# Changing an antibody Fv against a PepSY domain-containing protein

The target is a PepSY domain-containing protein from Pseudomonadaceae: MPVDLKGAVAVAIDAISDLFGSQGITNVLLEEIEPSGAGQWKVTIGFDRPADASDSPAVSLSQGLMALARRGRKYKVVLVDRETGEVDAVRDRQFE

The starting Fv, with its heavy chain (HC) and light chain (LC) each numbered sequentially: VH: EVQLQQSGAELVKPGASVKLSCTASGFTIKHYSIHWVKQRPEQGLEWIGRILTRNGDTKYDPKFQGKATITADTSSNTAYLQLSSLTSEDTAVYYCARDKKLTYWGQGTTLTVSS VL: DIVLTQSQKFMSTSVGDRVSVTCKASQNVDSNLAWYQQKPGQSPKALIYSASTRASGVPDRFTGSGSGTDFTLTISNVQSEDLAEYFCQQYYSLPYTFGGGTKLEIK

Co-folded model of the target and the binder:
């Protein structure tokens, strides 16, 4: 059965959790989804990593809340096959 | 490292059934399809079928409908190929592979059906 | 079923040469065509997918081209380790199918 947009997001979030969950990631959220040519969903998932969030613990506690929330955030692009729902690739988002 | 480790060689009698296994390491099969391919020296490579491990959905080449049953157990990260009512025509090497582009292949399992 | 025809069953070449292996589909498969290398005694190894995209770790001397029904795997600067059988496969529609293979011998 073909995978709709909601299904592709679910697959992508689950894939990220499986790949990176042991690293204690949090705030795993959809950032963007779009068709990616020949039968794929391109799903961008953002999440926080503790290692990035703890770069400067003392400084982080004293900084603005929005800046802290964004410092440790990673973005991955999950390519999901529309027909099968399989994960074709997981890539870094290469902007910014 | 992504690997597919297949079960060992089998020698079986005609009429029996056999269940071949394919265990993944370096990735979880939950997000991928697992495909099975038959190879005989004179007949080349034949796609048997695949399972979408996400939901258990299977598709088979009509030539293998009724002969082959593909299953998966995500808790053990293992896919299976069961072949029933074995004949000499089932003597072959069987491969598992990940995704429809067959990007990673197992080492193969030799099945010999002999009376 | 989509039939893939590799008209050359055997090819012989020399180290340093350029050789082309052809694959013709009985109907359009867009670019959903892969190439595999199988060395004696080994399982197949992915070389090319999407007609022209090289799989990870595959040397630059392997290139894929074509779309639709006519596809070519080109091996430039052939090396002795390229002794193998080469298969095409379509994944455009079920059931997926393979070409009959082309055995490359190095002289």
């Amino acid at each position: 059965m073909p995978v709709d947009l909601k299904g592709a997001v679910a697959v992508a979030i689950d894939a990220i959790s499986d790949l990176f969950g042991s690293q204690g990631i949090t705030n795993v959220l959809l950032e963007e989804i779009e068709p990616s040519g020949a039968g794929q969903w391109k799903v961008t998932i953002g999440f926080d990593r503790p290692a990035d969030a703890s770069d400067s613990p003392a400084v982080s506690l004293s900084q603005g809340l929005m800046a802290l929330a964004r410092r440790g955030r990673k973005y991955k692009v999950v390519l999901v096959d529309r027909e099968t729902g399989e994960v074709d690739a997981v890539r870094d988002r290469q902007f910014e | 490292e992504v690997q597919l480790q297949q079960s060992g060689a089998e020698l079986v009698k005609p009429g029996a059934s056999v269940k071949l296994s394919c265990t993944a390491s370096g990735f979880t099969i939950k997000h991928y399809s697992i495909h099975w391919v038959k190879q005989r020296p004179e007949q080349g490579l034949e796609w048997i079928g695949r399972i979408l491990t996400r939901n258990g959905d299977t598709k088979y080449d009509p030539k293998f409908q009724g002969k082959a049953t593909i299953t998966a157990d995500t808790s053990s990260n293992t896919a299976y190929l069961q072949l029933s009512s074995l004949t000499s025509e089932d003597t072959a090497v069987y491969y598992c592979a990940r995704d429809k582009k067959l990007t990673y292949w197992g080492q193969g399992t030799t099945l010999t059906v002999s009376s | 079923d989509i039939v893939l025809t590799q008209s050359q069953k055997f090819m012989s070449t020399s180290v340093g040469d350029r050789v082309s292996v052809t694959c013709k589909a009985s109907q359009n498969v867009d670019s959903n065509l892969a190439w595999y290398q199988q060395k004696p005694g080994q399982s197949p190894k992915a070389l090319i997918y999407s007609a022209s995209t090289r799989a990870s770790g595959v040397p630059d001397r392997f290139t894929g081209s074509g779309s639709g029904t006519d596809f070519t795997l080109t091996i430039s600067n052939v090396q002795s380790e390229d002794l193998a059988e080469y298969f095409c496969q379509q994944y455009y529609s079920l059931p997926y199918t393979f070409g009959g293979g082309t055995k490359l011998e190095i002289k």

All structures and binding effects here come from computation, not experiment.

Mutant 1. HC K30N with HC H31K underperforms the starting design in silico. These changes move a positive charge one place along CDR-H1 and remove the histidine ring. Neither Fv settles into a reliable pose, so contacts cannot explain the difference, and the starting design remains the incumbent.

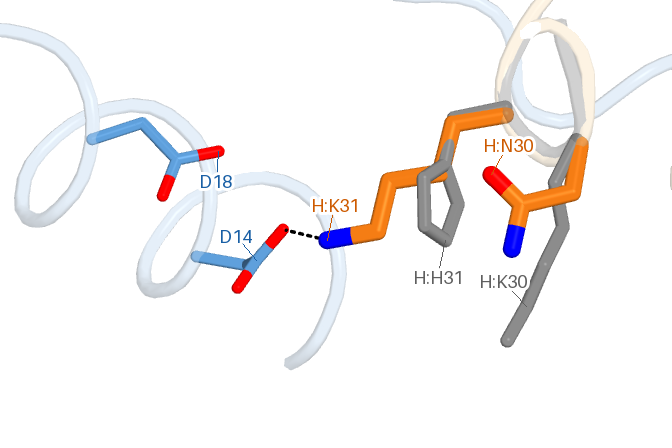
HC K30N and H31K near target Asp14 and Asp18, with the old binder laid onto the new pose; old side chains are gray, new ones orange and target residues blue. Only one of the repeated predictions is pictured each time, with dashes for its possible hydrogen bonds; the text follows the consensus of the predictions, so the two can differ.

Mutant 2. HC K100N is predicted to impair binding. A long, positive side chain in CDR-H3 becomes short and neutral. The lost charge may matter, though the pose is too uncertain to identify a partner for it.

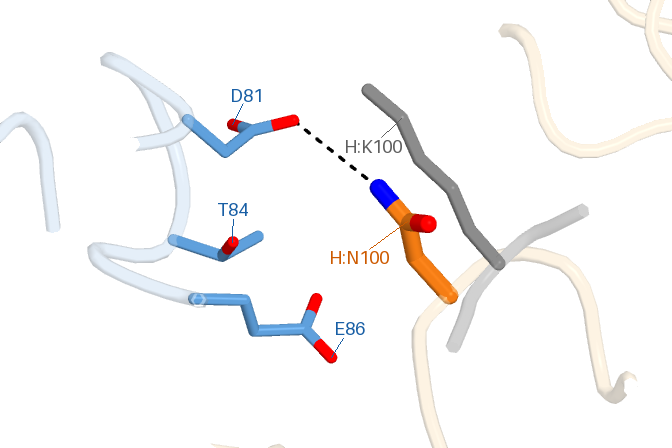
HC K100N with target Asp81, Thr84 and Glu86.

Mutant 3. For HC K30I, the predicted effect is negative. The placement is still unresolved, but this lone change suggests that the CDR-H1 position suits a flexible, charged lysine better than a branched hydrocarbon.

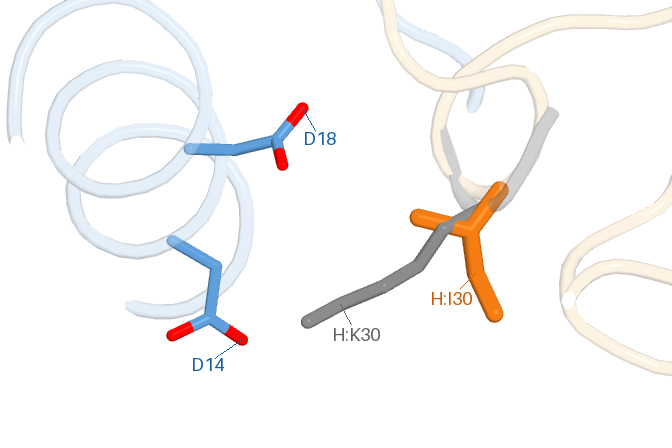
HC K30I with target Asp14 and Asp18.

Mutant 4. Combining HC H31M and HC K100Q gives a poorer predicted binder. Methionine lacks histidine's hydrogen-bonding ring, and glutamine lacks lysine's charge. With no dependable pose, the cost cannot be traced to either one.

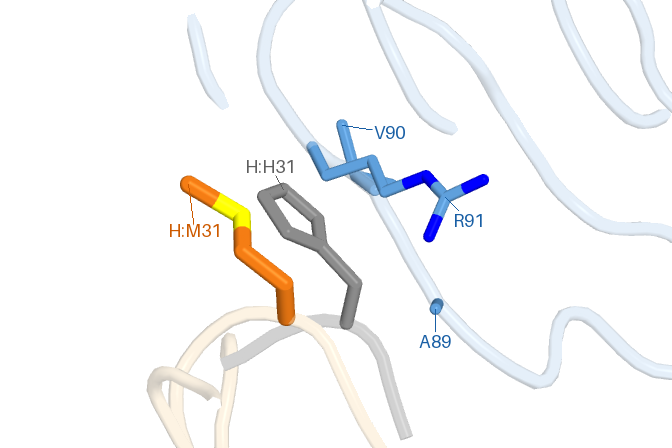
HC H31M with target Ala89, Val90 and Arg91, the old binder laid onto the new pose.

Mutant 5. HC K30R, R50K and L52D together are predicted to destabilize the complex. The first two preserve charge, while the third puts an acid in place of a hydrophobic CDR-H2 residue. That could be unwelcome on an acid-rich target, but there are no trustworthy contacts to test the idea.

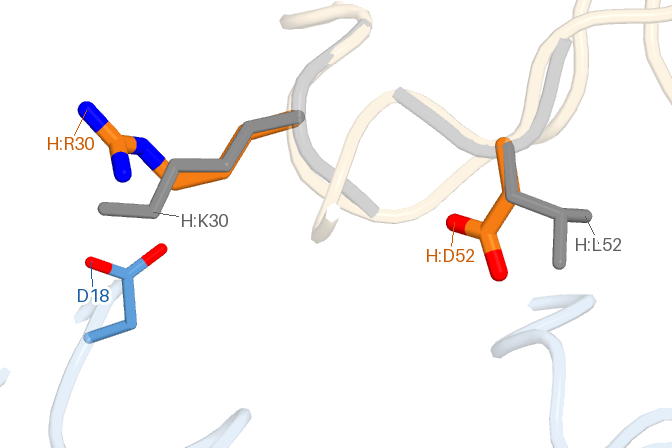
HC K30R and L52D with target Asp18, the old binder laid onto the new pose.

Mutant 6. HC T28I, H31Y and T53V underperform in silico. Two threonines trade their hydroxyls for hydrocarbon, and histidine gives way to a larger ring. The Fv still finds no convincing position, leaving the three effects entangled.

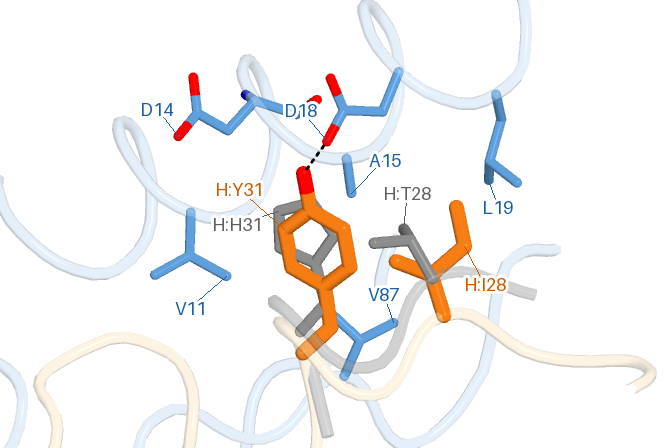
HC H31Y and T28I with target Val11, Asp14, Ala15, Asp18, Leu19 and Val87.

Mutant 7. The pair HC K30R and H31R is predicted to impair binding. The pose remains uncertain, and extra positive charge in CDR-H1 seems insufficient on its own. The starting design is still the incumbent.

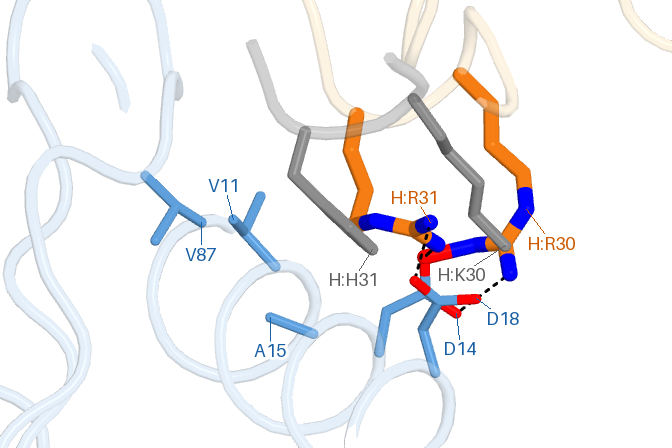
HC H31R and K30R with target Val11, Asp14, Ala15, Asp18 and Val87.

Mutant 8. HC Y32T is predicted to improve binding and becomes the incumbent. A credible pose now appears, although the new threonine only grazes target Glu86. Its neighbor HC His31 rests against target Asp14, Ala15 and Val87, hydrogen-bonds to Asp18, and makes a backbone-to-backbone hydrogen bond with Val87. Because threonine contributes so little directly, the likely benefit is that removing the bulky tyrosine lets CDR-H1 settle onto the target.

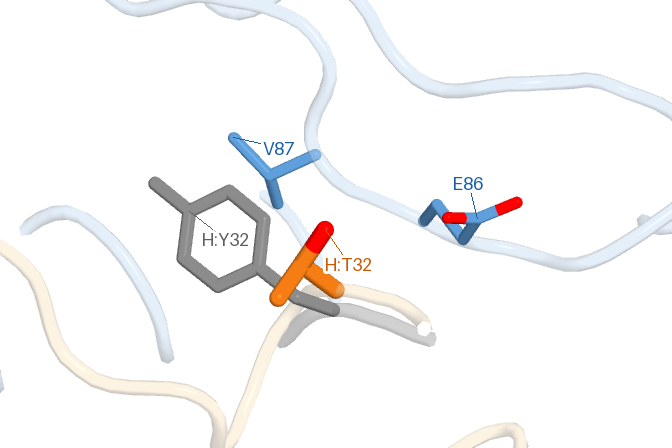
HC Y32T with target Glu86 and Val87.

Mutant 9. HC K101W yields a much poorer predicted binder and is dropped. The lysine has no lasting contact with the target, yet with tryptophan in its place the pose becomes unreliable. No lost contact at this position explains that; the large ring may disturb CDR-H3 in this particular background.

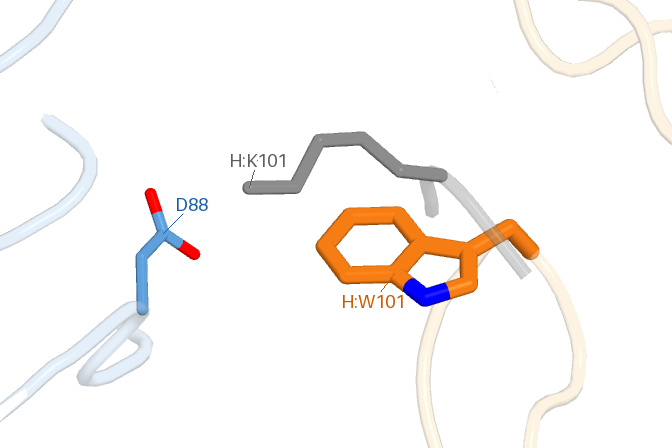
HC K101W with target Asp88.

Mutant 10. With LC Y49F and S50R, the predicted effect is roughly neutral. Framework position LC 49 makes no persistent contact as either tyrosine or phenylalanine. In CDR-L2, arginine reaches target Ala38, which serine does not, but the added contact brings no evident net gain. Mutant 8 stays the incumbent.

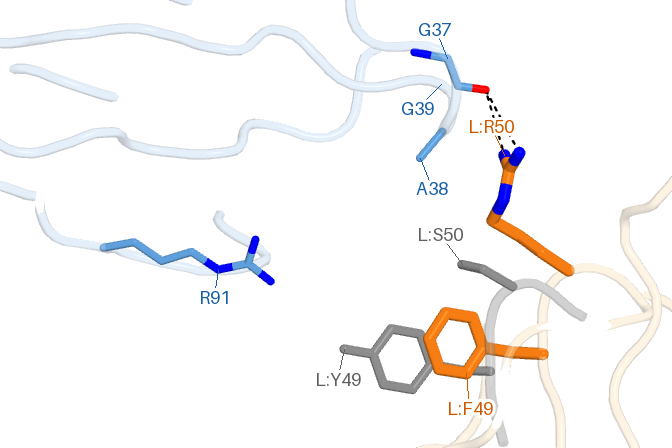
LC S50R and Y49F with target Gly37, Ala38, Gly39 and Arg91.

Mutant 11. HC H31F, T32Y and K100F are predicted to destabilize the complex severely. The defined pose is lost, and each change offers a possible reason. Phenylalanine cannot reproduce the side-chain hydrogen bond from HC His31 to target Asp18, nor the salt bridge from HC Lys100 to target Asp81. Tyrosine also restores the bulk removed in mutant 8.

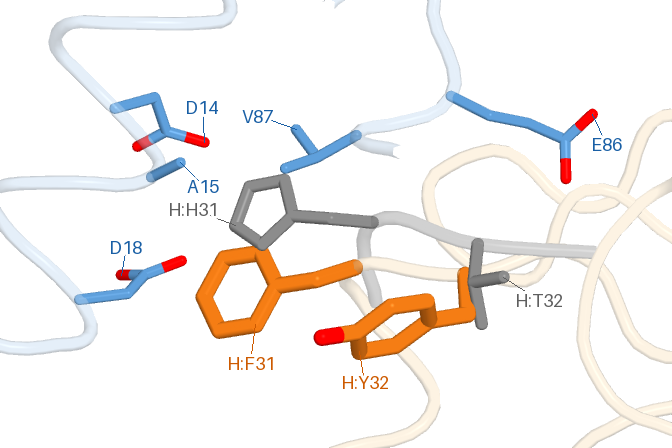
HC H31F and T32Y with target Asp14, Ala15, Asp18, Glu86 and Val87, the mutant laid onto the earlier design's pose.

Mutant 12. HC T28I, T53V and T103S outperform the incumbent by a wide margin in silico, and all three are kept. HC Ile28 lies against target Asp18, where threonine had no stable contact, while HC Lys30 stops packing against that residue. HC Arg54 shifts its hydrogen bond from the backbone of target Thr84 to that of Gly85. HC positions 53 and 103 make no sustained contact before or after. The longer isoleucine is a plausible contributor, but the gain belongs to the trio. T28I and T53V also appeared in mutant 6, where tyrosines at HC 31 and 32 may have masked any benefit.

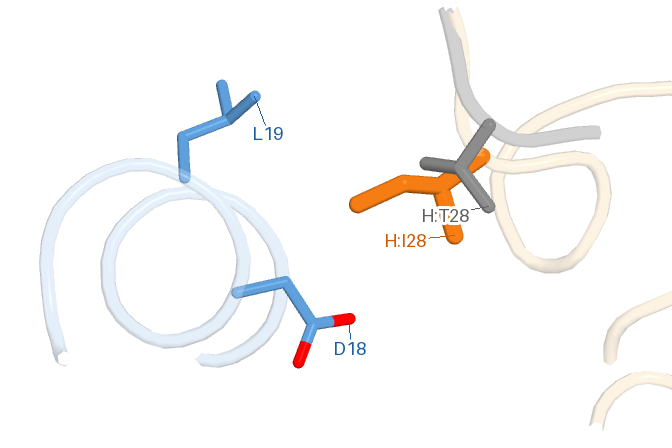
HC T28I with target Asp18 and Leu19.

Mutant 13. For HC K101W with LC A55Y, the predicted effect is positive, making this the new incumbent. Tryptophan lays its broad ring against target Asp88, a contact the lysine lacked. Next door, HC Lys100 gains a salt bridge to Asp88 and a backbone hydrogen bond to target Glu86. LC position 55 has no consistent target contact with either side chain. Since K101W alone fared badly in mutant 9, its value appears to depend on LC Tyr55, the changes from mutant 12, or both.

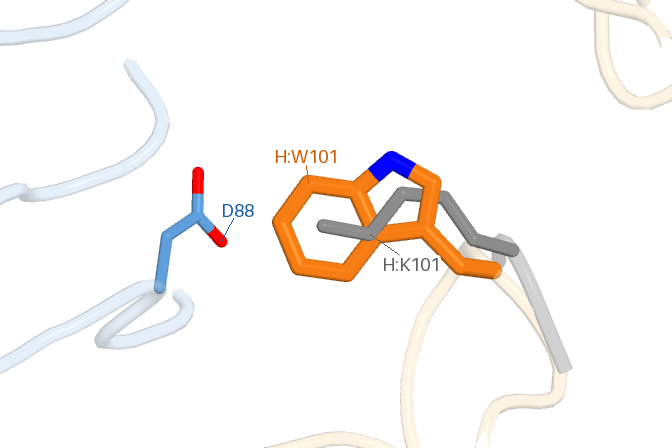
HC K101W with target Asp88.

Mutant 14. HC H31Y plus L52R is predicted to impair binding sharply. The model no longer places the Fv reliably. In the incumbent, HC His31 fits against target Asp14, Ala15, Asp18 and Val87, while HC Leu52 leans on target Thr84 and Glu86. Both replacements are larger and may not fit these sites, even though arginine's charge complements the glutamate.

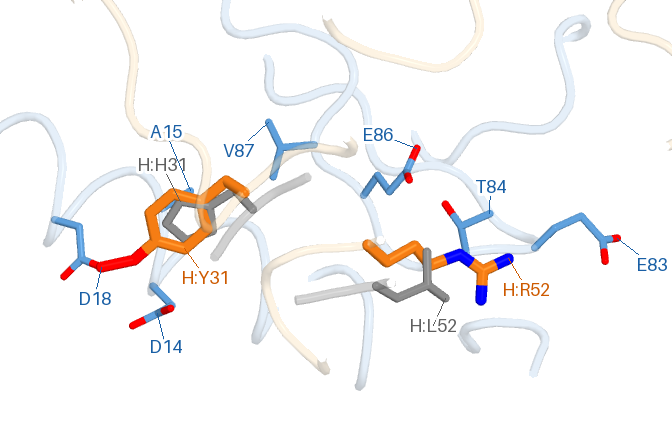
HC H31Y and L52R with target Asp14, Ala15, Asp18, Glu83, Thr84, Glu86 and Val87.

Mutant 15. HC K30I, T32Y and R54Q make a far poorer predicted binder. The pose again dissolves. Isoleucine cannot form the salt bridges that HC Lys30 makes with target Asp14 and Asp18. Glutamine is shorter than HC Arg54, which contacts target Val11 and hydrogen-bonds to the Gly85 backbone. Tyrosine is also back at HC 32, so no one change can take the blame.

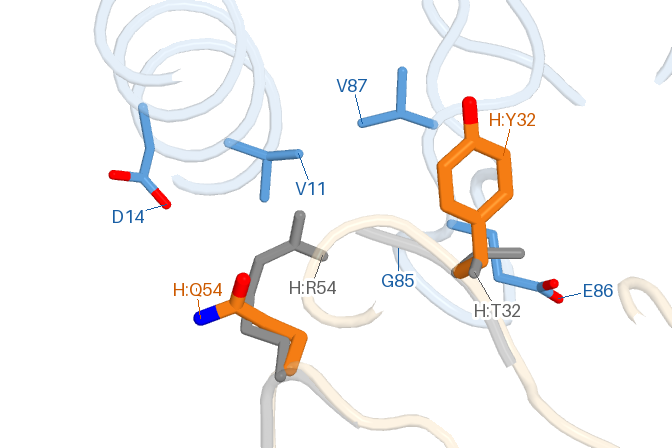
HC R54Q and T32Y with target Val11, Asp14, Gly85, Glu86 and Val87, the mutant laid onto the earlier design's pose.

Mutant 16. HC I28P, T32Y and L52Y underperform badly in silico. Proline replaces the isoleucine beside target Asp18 and may constrain CDR-H1, while the tyrosines add bulk where HC Thr32 and Leu52 approach target Glu86. No clear pose survives, as in every design with HC Tyr32.

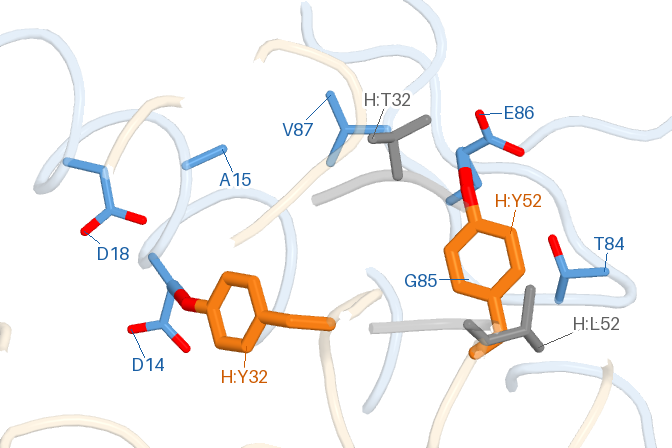
HC L52Y and T32Y with target Asp14, Ala15, Asp18, Thr84, Gly85, Glu86 and Val87.

Mutant 17. For HC I28L, S33V and L52N, the predicted effect is strongly negative. Here the pose holds, and HC Leu28 touches target Leu19 as well as Asp18. HC Val33 keeps the backbone hydrogen bond to target Glu86 and adds contact with Thr84, but lacks the hydroxyl that serine offered Glu86. HC Asn52 trades leucine's packing on Thr84 and Glu86 for a hydrogen bond to the Thr84 backbone. Elsewhere, HC Arg54 moves its hydrogen bond from target Gly85 back to Thr84, and HC Lys100 loses its salt bridge to target Asp88. The new contacts apparently fail to make up for those lost around the target's acids.

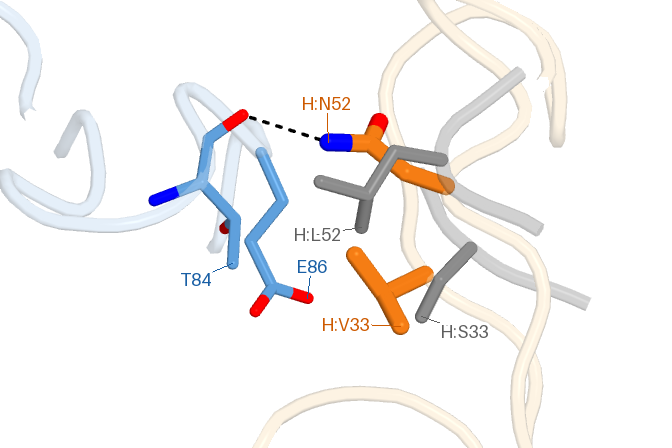
HC S33V and L52N with target Thr84 and Glu86.

The best design overall is mutant 13, which carries HC T28I, Y32T, T53V, K101W and T103S, along with LC A55Y. It is a far better predicted binder than the start, though its modelled interface is only moderately certain.

Its sequence is: VH: EVQLQQSGAELVKPGASVKLSCTASGFIIKHTSIHWVKQRPEQGLEWIGRILVRNGDTKYDPKFQGKATITADTSSNTAYLQLSSLTSEDTAVYYCARDKWLSYWGQGTTLTVSS VL: DIVLTQSQKFMSTSVGDRVSVTCKASQNVDSNLAWYQQKPGQSPKALIYSASTRYSGVPDRFTGSGSGTDFTLTISNVQSEDLAEYFCQQYYSLPYTFGGGTKLEIK

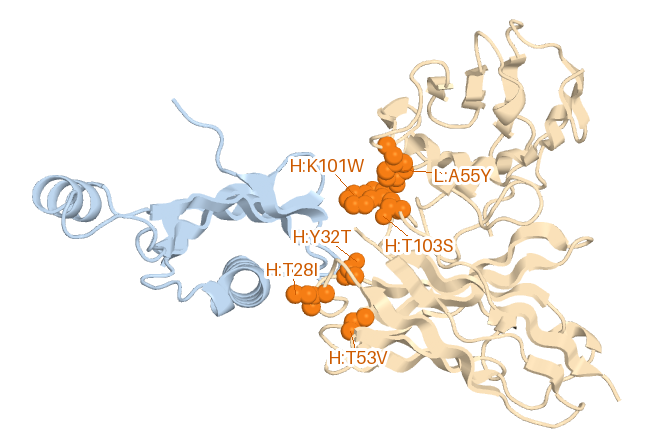
The final complex, with the target in pale blue, the binder in pale orange and side chains that differ from the start as orange spheres.

For this target, the predictions favor a heavy-chain interface spanning two acidic patches. At the helix bearing target Asp14 and Asp18, they favor a positive lysine at HC 30, a compact hydrogen-bonding histidine at HC 31, and isoleucine at HC 28 for packing. Along the target loop from Thr84 to Val87, they favor a small threonine at HC 32, a serine hydroxyl at HC 33 for Glu86, and a hydrophobic leucine at HC 52. Arginine at HC 54 reaches both that loop and target Val11. The strand residues Asp81 and Asp88 of the target pair with lysine at HC 100, and tryptophan at HC 101 can cover Asp88 when the surrounding sequence suits it.

The predictions argue most directly against tyrosine at HC 32 and against removing the charge at HC 30 or 100. Every mutant that replaces HC His31, Ser33, Leu52 or Arg54 also fares worse, though always alongside other changes, so keeping those residues is a more tentative recommendation.